Side-chain substitutions in a minibinder for a DUF402 protein

The target is a DUF402 domain-containing protein from Actinomycetes, or possibly one domain of it.

Target sequence: MTAHAEAIHPPKTETFDVTNRTNTDPKGIAREVEEYRVEPFGLYLARPAPGRAQFHYLESWLLPGLGLRLTDFWFRPGHERDQDFYLDVVSVERDGGTWRTTDWYLDLVVREGERVEVVDTDELLAAAAAGLLAPAEAERALEITYATVEGLAAHGYRVDRWLSTHDIHLTWRRR

The site is mostly helical, running from Thr121 to Ala153, with Val118 on a strand and Leu133, Ala134 and Tyr157 in loops. A 70-residue minibinder faces it with its second and third helices.

Starting binder: MSEKEKKAEVMVEIAIKSNNIKMILKAAKYFLRLAAESKDPEEKKRFLKAARILLKALEEEQKKEKKKKQ

Predicted starting complex, target first:
């Protein structure tokens, strides 16, 4: 009957419990985290992704000052995507050893040295229309997104070069 | 059509023809704010449509700027 009449969801949240080494996804499923690192500018995590068809491991950096979560997904053979980093536009809250992200719908896909793509602007608009995202939050999400696009473009689409302008220096297990 | 709506159509066209990411983004944010402030459901829909048009134009302009810099 309806092919794609899925109702827009509220902003998804994730919890990152540094003390107990868990990451609870939007569905409430707690995953063991192999490594957390707390830095003045953000939070690193590395963990397996058991039960996922497309990838088996992930590393992420939460960057509250930039409103981003940067993820390097380790794709399973045959599921590779033409991307190096997946960027979620988020708000980040921190209470002691617990960090919480709220996903603001917009995402970016980075191919290092080549391009950045903005995805899911229709989801942002639908959420704003439904009152699931305050106008100021929707505007902030767009500001974060296109500041990120501009910053990457000005630095050859190299995430490390762009982040250096913010005194942010990321390390990764696989990079 | 209200004067506000006529101005909206002109603003969308000017922003898109500017071929400037910052100008298109500014217009998109403006229409998101107008939609949020509107009390008329049909006016709200028109402002959201303007924002959608501008966001699509923003994606296209970003692709053009990528090509220019490569």

Every structure and outcome here is computed, and no affinity is measured. Each variant adds binder substitutions to the incumbent, the best design so far, and is compared with it.

Problem. Is predicted binding lower or higher after changing arginine 33 to tyrosine?

Solution. Lower. Arg33, on helix 2, forms a salt bridge with target Glu139, while the variant has no reliable pose. Neutral tyrosine probably cannot replace that charge pairing, and Arg33 stays.

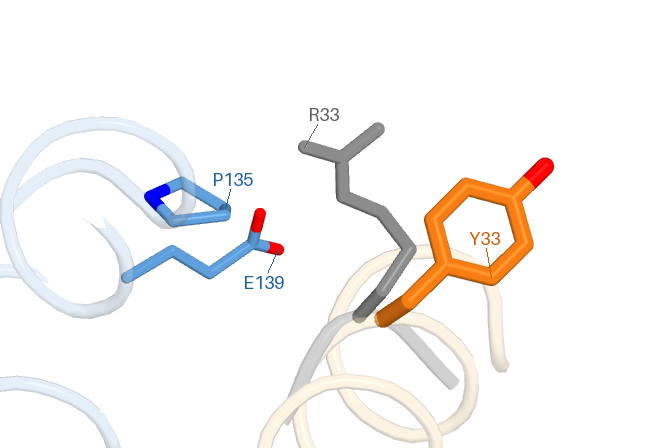
Arginine 33 to tyrosine near target Pro135 and Glu139, overlaid on the earlier pose, with the old side chain gray, the new orange and target residues blue. Dashes in these pictures mark polar contacts in a single prediction; the description keeps to bonds found in a majority of the models.

Problem. Explain briefly how changing glutamate 59 to leucine affects modelled binding.

Solution. It erodes modelled binding. Glu59, on helix 3, hydrogen-bonds to target Thr121, which a leucine side chain cannot do. That may be why the variant's placement is uncertain. Glu59 stays.

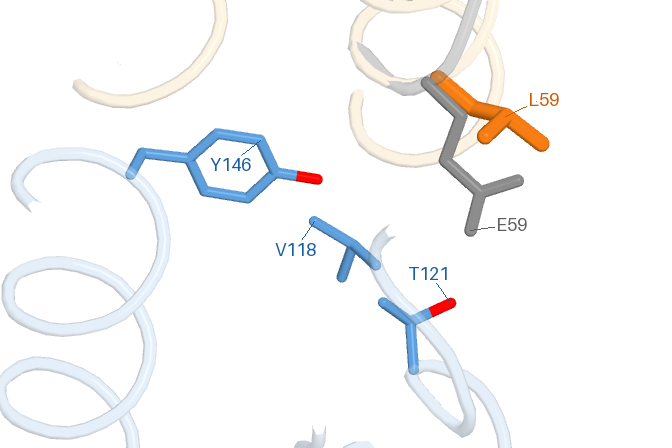
Glutamate 59 to leucine, overlaid on the earlier pose, near target Val118, Thr121 and Tyr146.

Problem. Is binding expected to get worse or better with the arginine 52 to threonine variant?

Solution. Worse, most likely. From helix 3, Arg52 pairs with target Asp122 and lies against target Leu125. Threonine seems too short for either job and lacks the charge. No dependable pose emerges, and the incumbent stands.

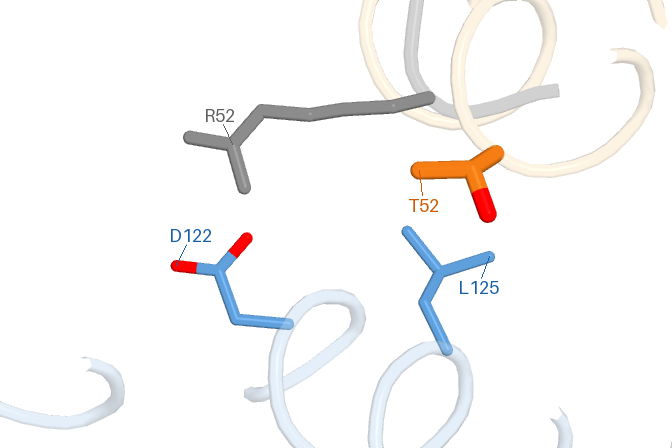
Arginine 52 to threonine, with target Asp122 and Leu125.

Problem. Is predicted binding lower or higher after changing arginine 52 to lysine and leucine 58 to threonine?

Solution. Lower, again without a trustworthy pose. Lysine keeps the charge but lacks arginine's broad hydrogen-bonding group for target Asp122. Threonine shrinks a helix 3 side chain that rests on target Tyr146. Either could be responsible, and neither is kept.

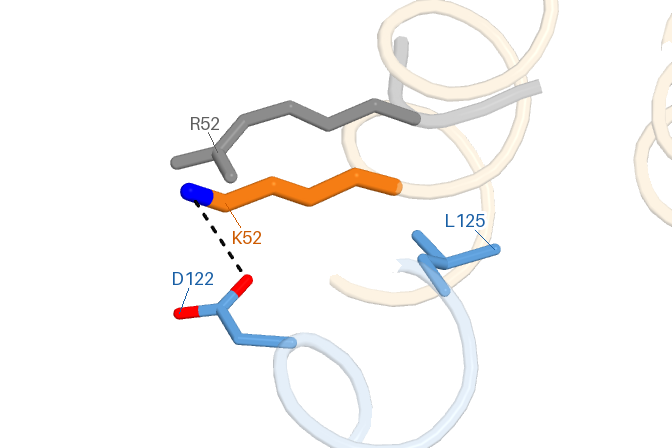
Arginine 52 to lysine, with target Asp122 and Leu125.

Problem. How does changing both leucine 25 and glutamine 62 to phenylalanine affect modelled binding?

Solution. It boosts modelled binding. On helix 2, Phe25 retains leucine's contacts with target Leu142 and Tyr146 and adds Thr145. On helix 3, Phe62 gives up a hydrogen bond to the backbone of target Val116, keeps Val149 and reaches Glu117 and Val118.

Binder Ile21 and Lys22 now meet target Tyr146, while Leu58 leaves it and Lys22 loses its salt bridge to target Glu150. The rings plausibly cover nonpolar surface better, though the credit cannot be divided. Both enter the incumbent.

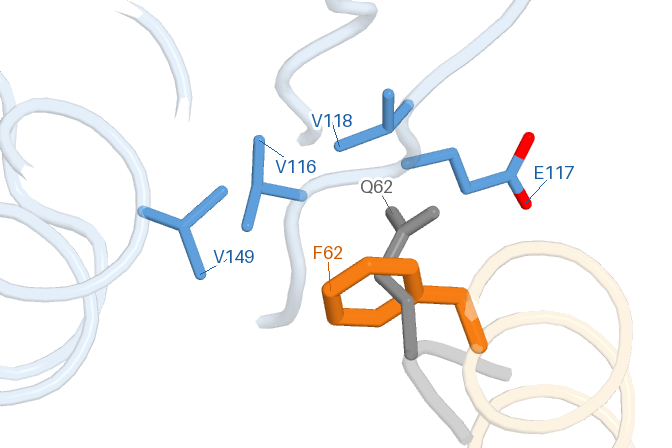
Glutamine 62 to phenylalanine, with the old binder overlaid on the new pose, near target Val116, Glu117, Val118 and Val149.

Problem. Does predicted binding get worse or better with the lysine 22 to glutamine variant?

Solution. Worse, most likely. Both side chains reach from helix 2 to target Tyr146, so the contacts offer no explanation. Lys22 stays.

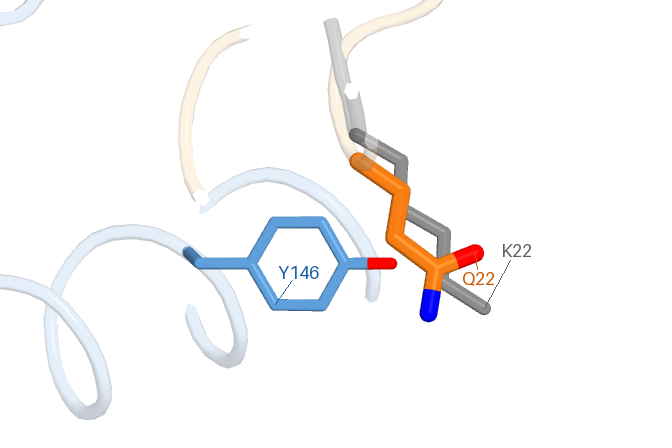
Lysine 22 to glutamine, with target Tyr146.

Problem. Is computed binding lower or higher after changing alanine 36 to methionine?

Solution. Higher. Ala36, on helix 2, touches only target Pro135, whereas methionine also reaches Ala128 and Ala138, apparently filling nonpolar space among these small residues. The binder shifts, bringing Leu55 and Leu58 onto target Tyr146 in place of Ile21 and Lys22. Met36 is carried forward.

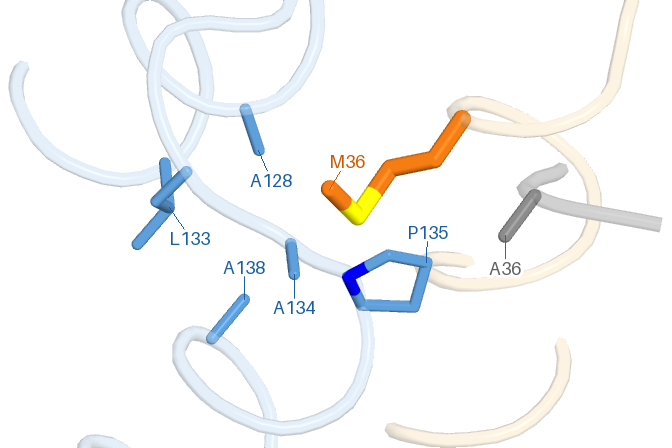
Alanine 36 to methionine, with target Ala128, Leu133, Ala134, Pro135 and Ala138.

Problem. Explain how changing phenylalanine 25 to arginine and lysine 69 to glycine affects predicted binding.

Solution. It erodes predicted binding severely. Arg25 gains a salt bridge to target Glu150 but abandons the ring's packing on Leu142, Glu143 and Tyr146. Lys69, near the binder's end, only grazes target Ala153 and Ala154, and glycine makes no lasting contact. Lost ring packing is the likelier cause, though it is not isolated. Both are discarded.

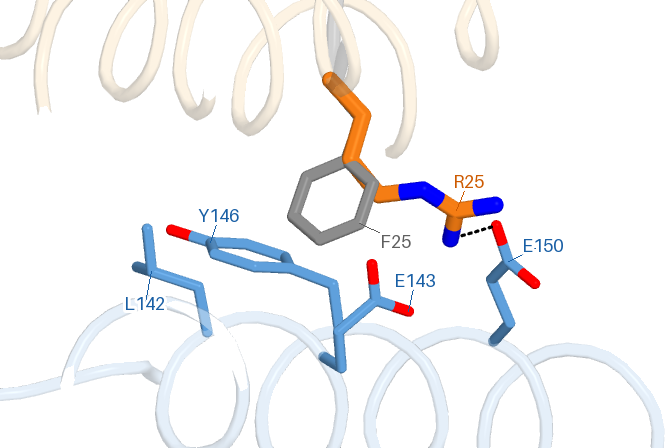
Phenylalanine 25 to arginine, with target Leu142, Glu143, Tyr146 and Glu150.

Problem. Is binding expected to get worse or better with arginine 33 to lysine plus leucine 58 to glutamine?

Solution. Worse, most likely. The salt bridge to target Glu139 fades to a glancing contact with the shorter Lys33. Gln58 leaves target Tyr146 and just brushes Val118. The pose moves, and binder Leu55 also loses that tyrosine. Either substitution could contribute, and the incumbent stands.

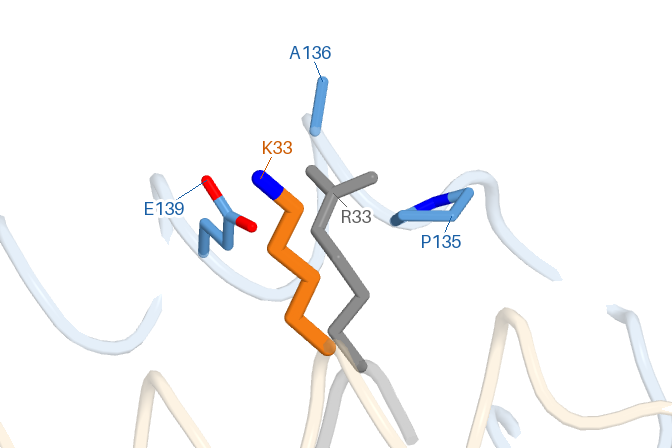
Arginine 33 to lysine, with target Pro135, Ala136 and Glu139.

Problem. Is predicted binding lower or higher after changing leucine 48 to valine?

Solution. Higher. Leu48, on helix 3, sits against target Leu125 and Ala129, which valine only skims. Binder Lys44, however, gains a hydrogen bond to the backbone of target Ala129. Perhaps the smaller side chain lets this end of the helix settle closer. Val48 joins the incumbent.

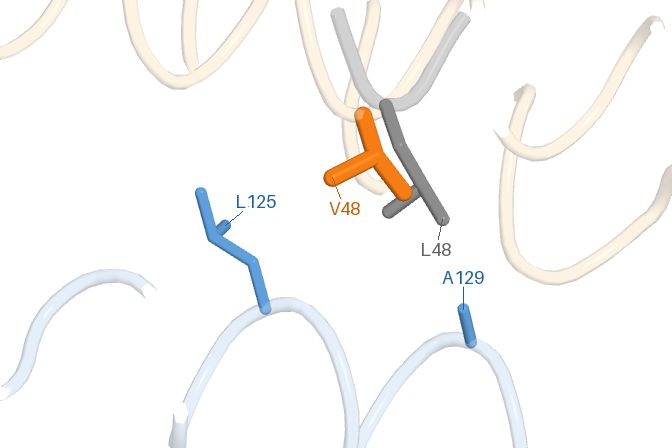
Leucine 48 to valine, with target Leu125 and Ala129.

Problem. How does changing leucine 32 to isoleucine affect modelled binding?

Solution. It erodes modelled binding sharply. Both isomers reach from helix 2 to target Leu125 and Leu142. Yet binder Met36 loses target Ala138, Arg52 stops packing on target Asp122, and Glu59 loses a hydrogen bond to target Tyr146. Branching nearer the backbone may disturb a close fit. Leu32 stays.

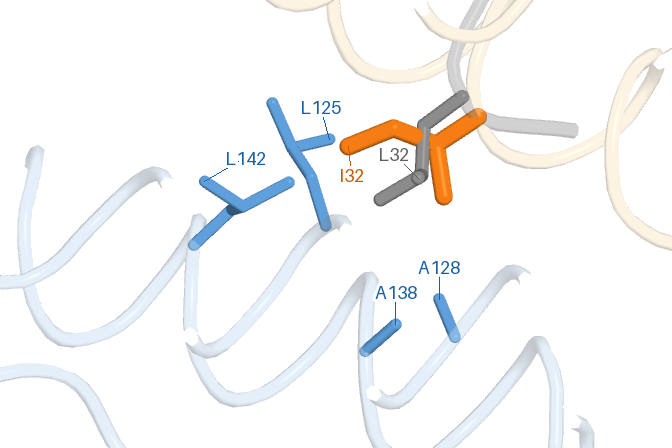
Leucine 32 to isoleucine, with target Leu125, Ala128, Ala138 and Leu142.

Problem. Does predicted binding get worse or better with the lysine 29 to arginine variant?

Solution. Worse, most likely. Lys29, on helix 2, pairs with target Glu143. Arginine keeps that bridge and adds Glu139, while binder Glu59 stops packing on target Tyr146. Arg29 may compete with Arg33 for the same glutamate, but the cause is unclear. Lys29 stays.

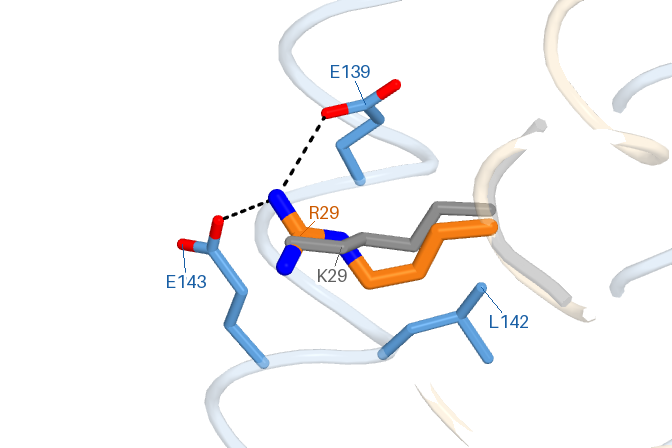
Lysine 29 to arginine, with target Glu139, Leu142 and Glu143.

Problem. Is computed binding lower or higher after changing leucine 58 to threonine alone?

Solution. Neither; essentially the same. Threonine still rests on target Tyr146, though binder Leu32 loses target Leu142. This tolerance suggests that Lys52 caused the earlier decline when paired with Thr58, albeit in a different background. The incumbent keeps Leu58.

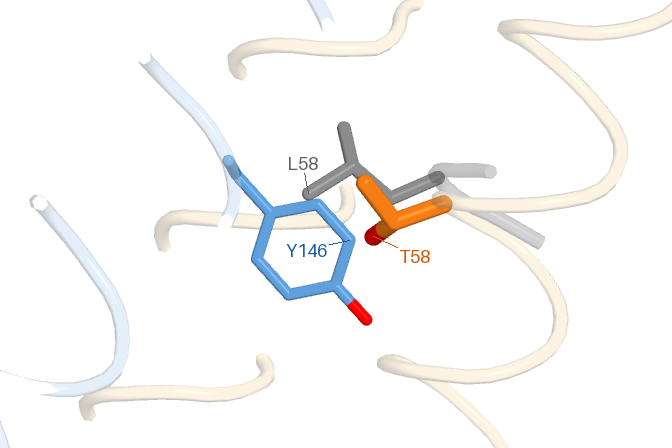
Leucine 58 to threonine, with target Tyr146.

Problem. Explain how changing leucine 55 to glutamate and lysine 66 to asparagine affects predicted binding.

Solution. It erodes predicted binding greatly. Leu55 nestles against target Leu125, Leu142 and Tyr146, whereas Glu55 touches only Thr121. Binder Glu59 also loses hold of target Tyr146. Farther along helix 3, Asn66 keeps lysine's contact with target Tyr157. A charge facing the nonpolar patch is the probable culprit, though untested alone. Neither is kept.

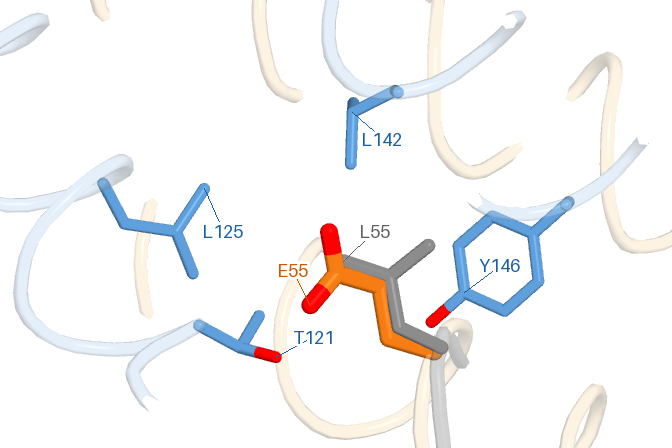
Leucine 55 to glutamate, with target Thr121, Leu125, Leu142 and Tyr146.

Problem. Is binding expected to get worse or better with lysine 22 to histidine plus lysine 66 to alanine?

Solution. Better, most likely. Position 22 has no persistent target contact before or after, and Ala66 meets target Tyr157 as lysine does. The contacts reveal neither the reason nor which substitution matters. Both are carried forward.

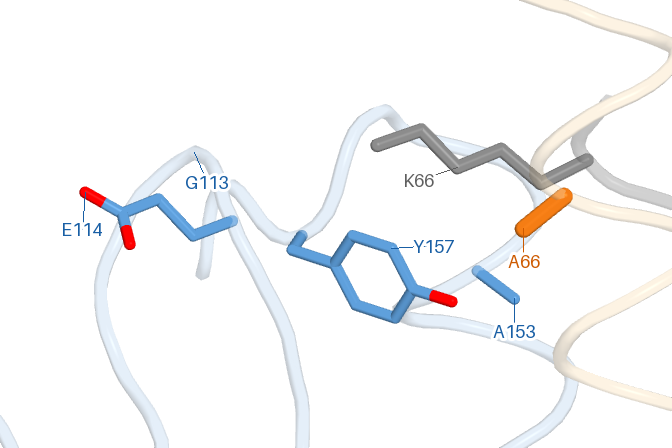
Lysine 66 to alanine, with target Gly113, Glu114, Ala153 and Tyr157.

Problem. Is predicted binding lower or higher after changing both phenylalanine 25 and lysine 29 to arginine?

Solution. Much lower. Arg25 keeps target Tyr146 and bridges to Glu150, but loses Leu142 and Glu143. Arg29 trades target Glu143 for Glu139, and binder Leu32 loses target Leu125. Both variants containing Arg25 fall steeply, suggesting that a salt bridge cannot replace the ring, although Arg29 is also unfavorable alone. The incumbent stands.

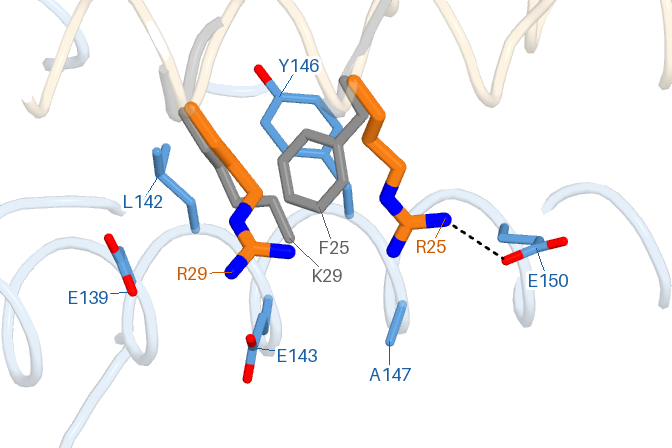
Phenylalanine 25 and lysine 29 to arginine, with target Glu139, Leu142, Glu143, Tyr146, Ala147 and Glu150.

The best design overall carries His22, Phe25, Met36, Val48, Phe62 and Ala66. It has a confidently modelled interface and is predicted to bind far better than the starting binder.

Final binder: MSEKEKKAEVMVEIAIKSNNIHMIFKAAKYFLRLAMESKDPEEKKRFVKAARILLKALEEEFKKEAKKKQ

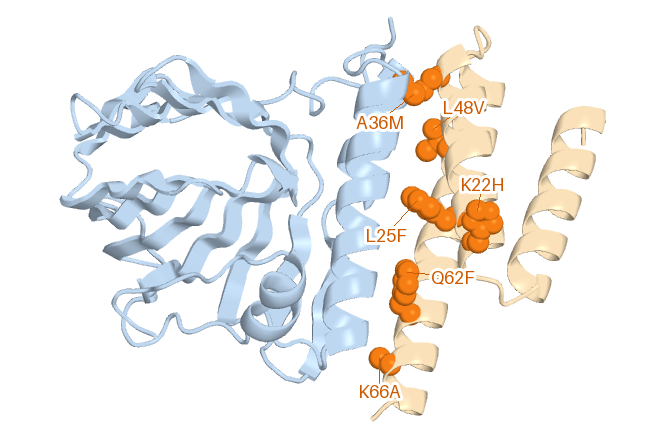
The final complex, with the target pale blue, the binder pale orange and side chains that differ from the start as orange spheres.

The predictions favor a closely fitted nonpolar center, with binder Phe25, Leu32 and Leu55 covering target Leu125, Leu142 and Tyr146. At one end they favor a long nonpolar Met36 by target Pro135 and a compact Val48, with binder Lys44 reaching the target backbone. At the other, Phe62, introduced together with Phe25, covers target Tyr146, Val149 and Glu150.

Around this center, they favor binder Lys29, Arg33 and Arg52 opposite target Glu143, Glu139 and Asp122, respectively, and a hydrogen-bonding glutamate at binder position 59. Binder position 58 tolerates threonine, and 66 can be small. The predictions argue against charges at 25 or 55, isoleucine at 32, and treating lysine and arginine as interchangeable.